An arginine, flanked by acidic and hydrophobic side chains, stood out on the helical face where this nanobody was docked. The target was a HEAT repeat domain-containing protein from Actinomycetes, possibly just one domain of it.

Target sequence: MPVKAAAIVGCMTARELVDRFGRANAEERFQALRLLVPGKTESPVLGPFLLATANDVAEDDLVRVEAIRAIPLLDFTDPDLAVTCREALFRLVGEDEDWDVRNAAGCAVFDLPGAQDSIEPMRAMMAAEPEELVRENVSAAISLFLRRS

Starting nanobody: QVQLQESGGGLVQAGGSLRLSCAASGRDFENYDVGWYRQAPGKEREFVATIYYNLMKLYADSVKGRFTISRDNAKNTVYLQMNSLKPEDTAVYYCAADLTYYRGGELVRIPDEYWGQGTQVTVSS

The predicted pose of the binder on its target:
Amino acid sequence: MPVKAAAIVGCMTARELVDRFGRANAEERFQALRLLVPGKTESPVLGPFLLATANDVAEDDLVRVEAIRAIPLLDFTDPDLAVTCREALFRLVGEDEDWDVRNAAGCAVFDLPGAQDSIEPMRAMMAAEPEELVRENVSAAISLFLRRS
Amino acid sequence: QVQLQESGGGLVQAGGSLRLSCAASGRDFENYDVGWYRQAPGKEREFVATIYYNLMKLYADSVKGRFTISRDNAKNTVYLQMNSLKPEDTAVYYCAADLTYYRGGELVRIPDEYWGQGTQVTVSS
């Protein structure tokens, strides 16, 4: 029988995750974010935490990627949070030196509220993007968004 | 529910190539993020590569440029093409899947995680 790698996230509150994160090694941090299922009321704690992790250039790049991928799972009933997350993701696309981070951020924008308004700005940014895989993945994310909208 | 089965492992000389397959049974395979992990004896499991439901690909630094992940949703299969193999690539390789999908215009992630049984890759010098 395969052993499930981590039931850790399913049993933890957002505050427990944040408290344990600093003591975990990079693989444990990666798995915690990959498996994260934010509760409806957890966005006030998780939003700032995920944004801080995504922006932390000293953090492991795979951990940063999974923080970025978790951002669209937040509850965006508060439109200010959606604006903050969109702006942070666009800054990562335009400024981060790690192309894995730019890739993840460019794709995640199209899972946020208001993604329609991000299409033309993102296409403009992709014209200057040096990594072909980033351009291809972001193009695919736009196409998937358009198919489901 | 999803069941995963890895195949394609074996013994290969350094510099050689292998192609691993992760075959899935179950519905909605195209909605799964599917990743490869490896564990060498006496070491902790480590991430190798993931291909996401939206076709985004992510690789560990130790395999970038040598390994390529891909998926064929018609065959419910994810592949890991491993080129330029090194002795440090020796490990049991596992695939794992979790579910991310849209429901009512909202992206959701189901907390279930499914693992295969593993396939041995041995790279001799």

No affinity was measured, and every structure and outcome here is a prediction. Numbering runs sequentially along each chain rather than by an antibody scheme.

That arginine, R69, initially formed a salt bridge with the binder's D33 in CDR1. CDR2 lay beside it, the framework covered target F30 and L62, and CDR3 reached from target R34 to D111 and R148. Each mutant was made from, and compared with, the incumbent, meaning the best design so far.

The first edit was L58I, in CDR2, where the leucine rested against target L62, V65 and D100. Predicted affinity was essentially unchanged, and leucine stayed. Isoleucine kept only V65, while binder M56 gained contact with target R69, suggesting that some of the leucine's packing was dispensable.

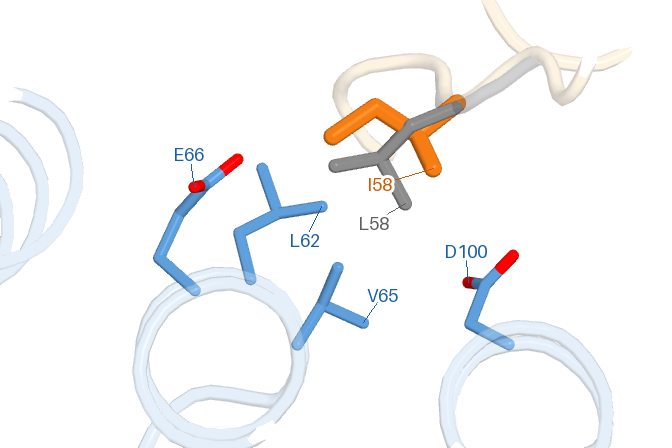
L58I beside target L62, V65, E66 and D100, with the old side chain gray, the new one orange and target residues blue. Throughout, dashed lines are the polar contacts of just the one model drawn; the text follows the consensus of the predictions, so the two can differ.

L58P replaced the same leucine on the same patch. This mutant was predicted to bind about as well as the incumbent and was set aside. Proline only grazed target L62. In CDR3, R109 switched backbone hydrogen-bond partners, P111 met target L35 and D112 paired with target R34, which may have offset the lost packing.

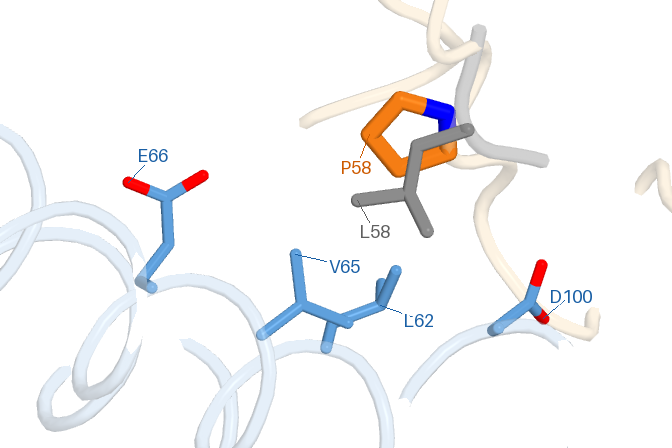
L58P with target L62, V65, E66 and D100.

D98Q changed a CDR3 aspartate that formed a salt bridge with target R34. The edit was predicted to improve binding and was carried forward. Glutamine merely brushed target R34 and L35, so the contacts did not explain the gain. Possibly the aspartate cost more to strip of water than its salt bridge repaid, since binder E113 already paired with that arginine.

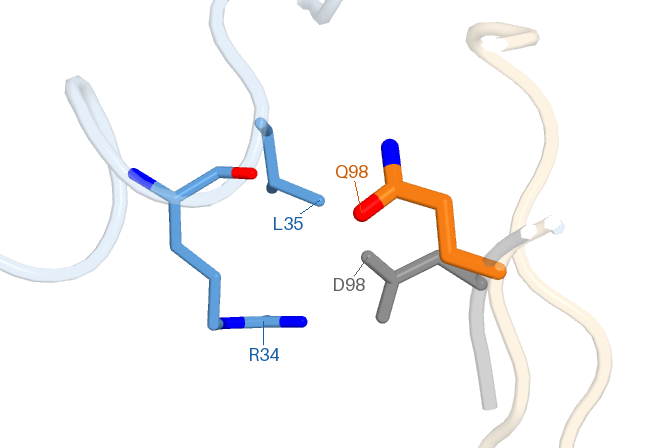
D98Q next to target R34 and L35.

E106D shortened a CDR3 glutamate that had no lasting contact with the target. Predicted affinity held level, and the incumbent remained. Aspartate found no partner either, as one might expect for a shorter side chain of the same charge.

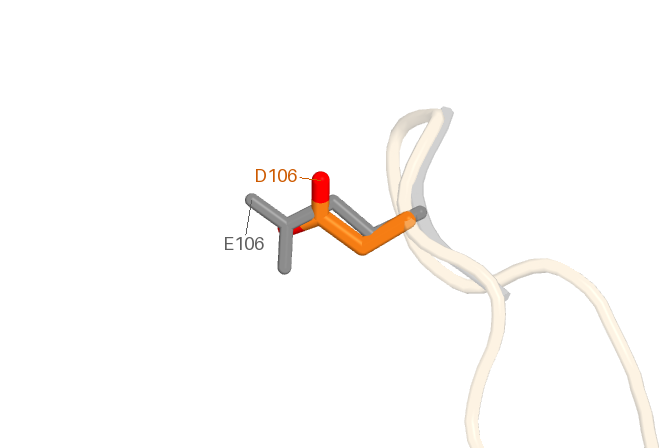
E106D, with no target residue near enough to draw.

In CDR2, N54D replaced an asparagine that lightly touched target C107, A140 and L144. Predicted affinity was higher, and this mutant became the incumbent. D54 took over the salt bridge to target R69 from binder D33, and binder M56 settled against that arginine, which no longer lay close to the binder's positive R109. This better accommodation of R69 probably outweighed placing an acid near target D111.

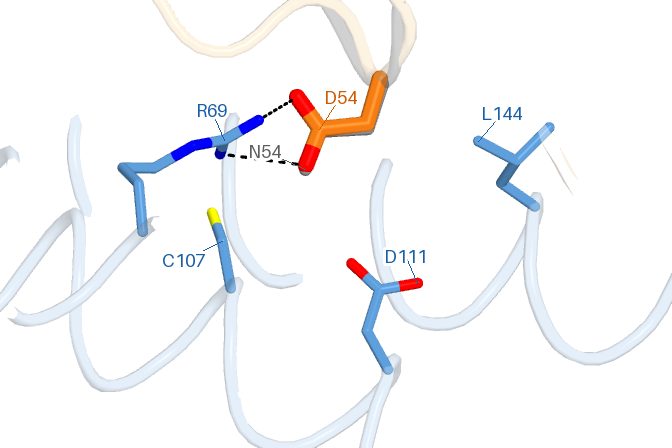
N54D among target R69, C107, D111 and L144.

Next door, L55H altered a leucine that just reached target N137. Binding was predicted to be much the same, so leucine was retained. Histidine made the same glancing contact, apparently too little for its polar ring to matter.

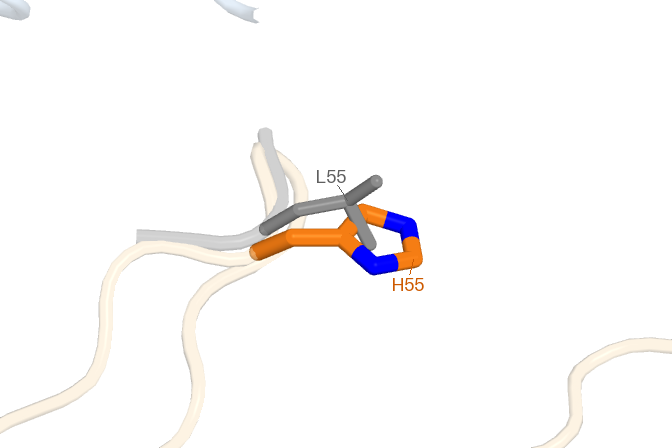
L55H, with no target residue within drawing distance.

D54Y put an aromatic ring in place of the aspartate that paired with target R69 and sat near D111. The mutant was predicted to bind far worse and was dropped. Tyrosine lay against target C107 and L144, but R69 returned to binder D33, came near R109 again and lost M56. Binder Y53 also lost its hydrogen bond to target D111. The added hydrophobic contact seemingly could not replace the charge pairing, and the ring's bulk may have disturbed its neighbour.

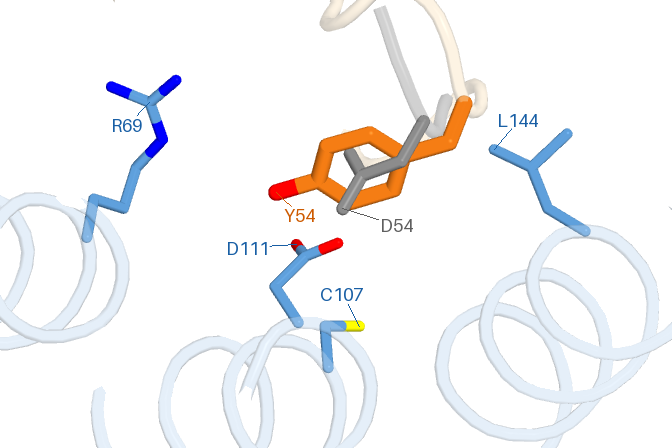
D54Y with target R69, C107, D111 and L144.

V108I enlarged a CDR3 valine at the fringe of target L73. Predicted affinity hardly moved, and valine stayed. Isoleucine touched L73 just as lightly, so the extra carbon probably buried little.

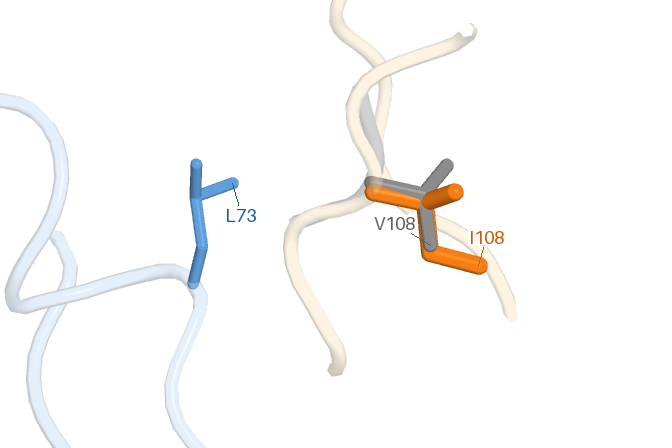
V108I near target L73.

L58R introduced a charge where the CDR2 leucine met target L62, V65 and D100. It was predicted to impair binding severely and was not kept. Yet arginine preserved that packing, formed salt bridges with target D61 and D100, and hydrogen-bonded to the backbone of target D61. Those contacts did not account for the loss. Since isoleucine and proline were tolerated, the likely trouble was fitting a long, charged side chain against a partly hydrophobic patch.

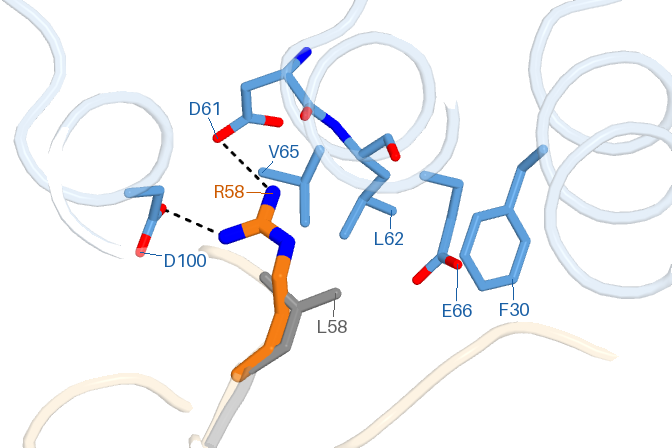
L58R amid target F30, D61, L62, V65, E66 and D100.

Y52R replaced a CDR2 tyrosine that hydrogen-bonded to target E66 and leaned on R69. Predicted affinity was much lower, and the incumbent stood. Arginine reached target D111 for a salt bridge but gave up E66 and put its positive charge against R69, which lost its contacts with binder D54 and M56. Repulsion at the centre of the site plausibly undid that network.

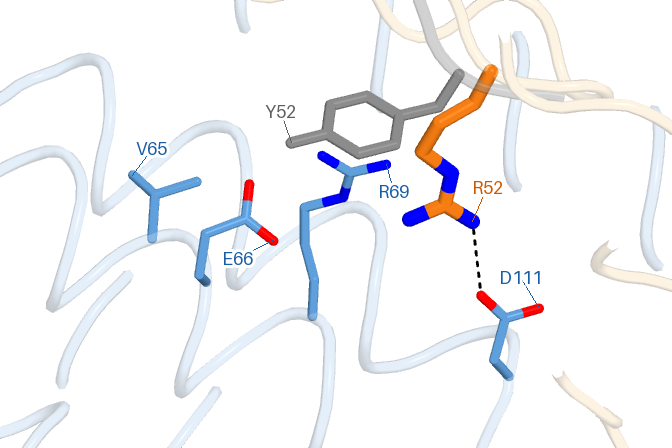
Y52R with target V65, E66, R69 and D111.

In CDR3, Y102Q exchanged a tyrosine that hydrogen-bonded to target D111 and R148 and lay along the latter. The mutant was predicted to bind comparably and was not adopted. Glutamine lost the hydrogen bond to R148 but kept the packing and the bond to D111, suggesting that the ring itself was not essential.

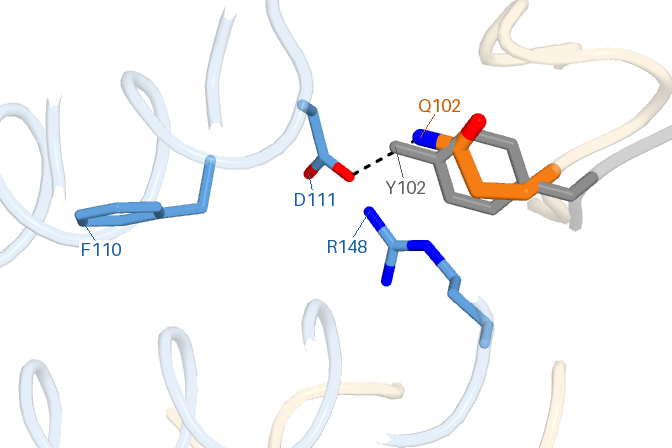
Y102Q beside target F110, D111 and R148.

E113R reversed the charge of the CDR3 glutamate paired with target R34. There was no appreciable change in predicted affinity, and glutamate remained. Although close to R34, the new arginine hydrogen-bonded to target Q31 and rested on L35. These contacts may have compensated, or the salt bridge may have been worth little.

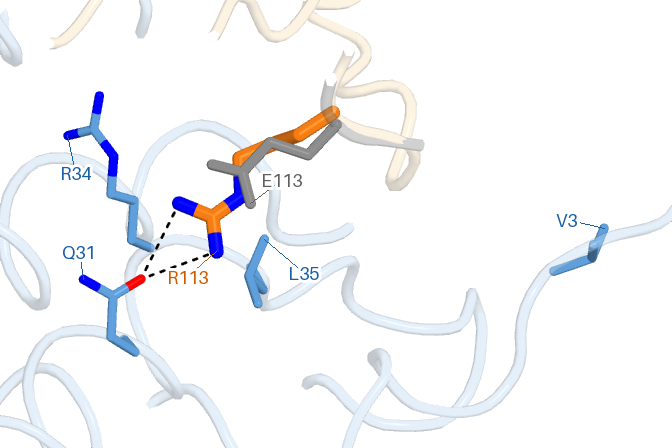
E113R with target V3, Q31, R34 and L35.

Q98I revisited the CDR3 glutamine that skimmed target R34 and L35. Predicted binding was similar, so glutamine was kept. Isoleucine nestled against L35. That a polar and a nonpolar residue served equally fitted the idea that the earlier gain came from removing the aspartate's charge.

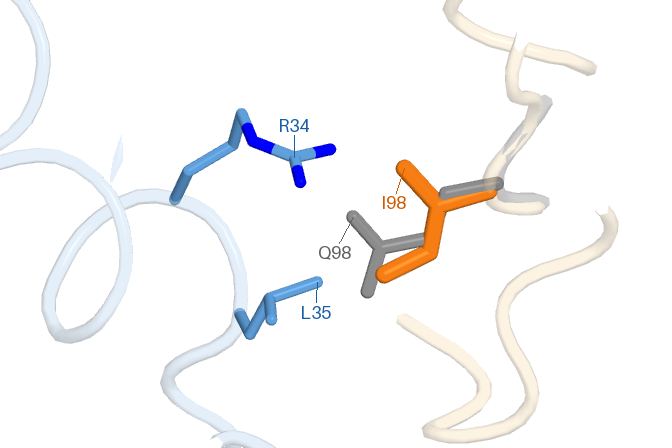
Q98I next to target R34 and L35.

K57T shortened a CDR2 lysine that made only faint contact with target N103 and N137. This mutant was predicted to bind better and became the incumbent. Threonine hydrogen-bonded to N137 and, through its backbone, to N103, while binder L55 came to rest on target A140. The small polar side chain probably let the loop seat more closely.

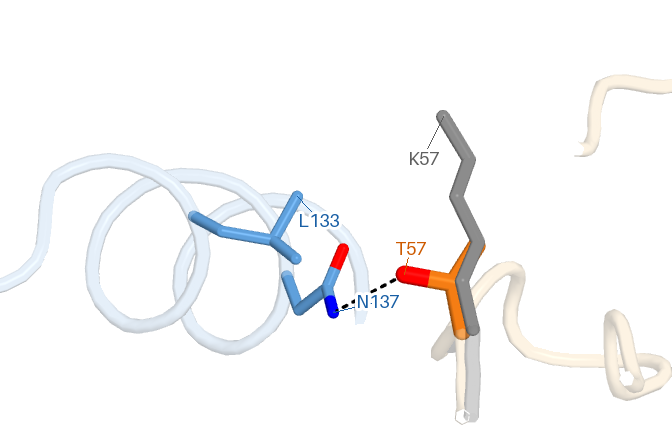
K57T near target L133 and N137.

M56W replaced the adjacent methionine, which by then touched target R69, N103, A104, C107 and N137. Predicted affinity was far lower, and methionine stayed. Tryptophan retained only R69 and A104, while binder Y53 lost its hydrogen bond to target D111 and binder L55 left A140. A rigid indole likely wedged CDR2 away from a surface that flexible methionine could follow.

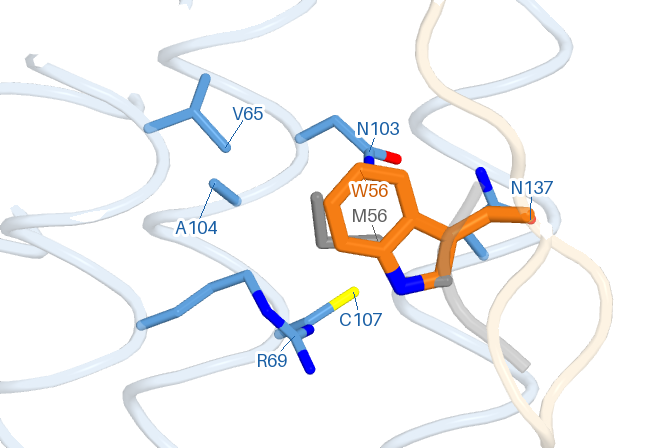
M56W among target V65, R69, N103, A104, C107 and N137.

The best design overall carried N54D/K57T/D98Q. It was predicted to bind far better than the start, and its interface was modelled with confidence.

Final nanobody: QVQLQESGGGLVQAGGSLRLSCAASGRDFENYDVGWYRQAPGKEREFVATIYYDLMTLYADSVKGRFTISRDNAKNTVYLQMNSLKPEDTAVYYCAAQLTYYRGGELVRIPDEYWGQGTQVTVSS

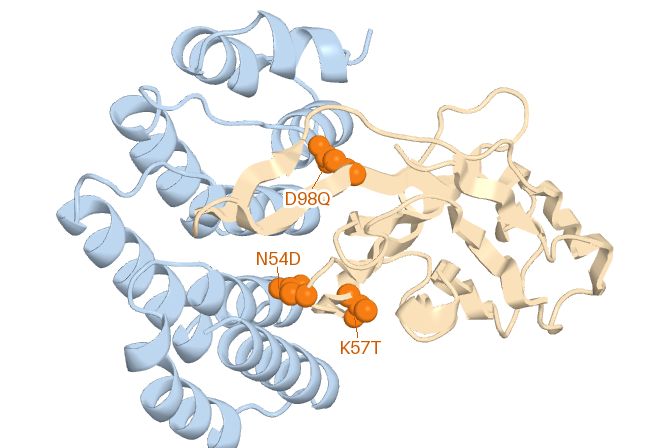
The final complex, with the target pale blue, the binder pale orange and the N54D/K57T/D98Q side chains as orange spheres.

The predictions favored a binder whose CDR2 fitted closely around target R69. That meant tyrosine at 52 to lie against it and bond to target E66, aspartate at 54 to pair with its charge, flexible methionine at 56, and a small hydrogen-bonding residue at 57 facing target N103 and N137. Binder positions 58 and 98 suited uncharged side chains, with some freedom of shape. Binder Y53, framework Y37, F47 and K64, and CDR3 L107 and R109 also carried contacts but were never varied, while 55, 102, 106, 108 and 113 each tolerated the one substitution tried. The predictions argued against arginine at 52 or 58, a large aromatic ring at 54 or 56, and aspartate at 98, even where these offered a salt bridge or new packing.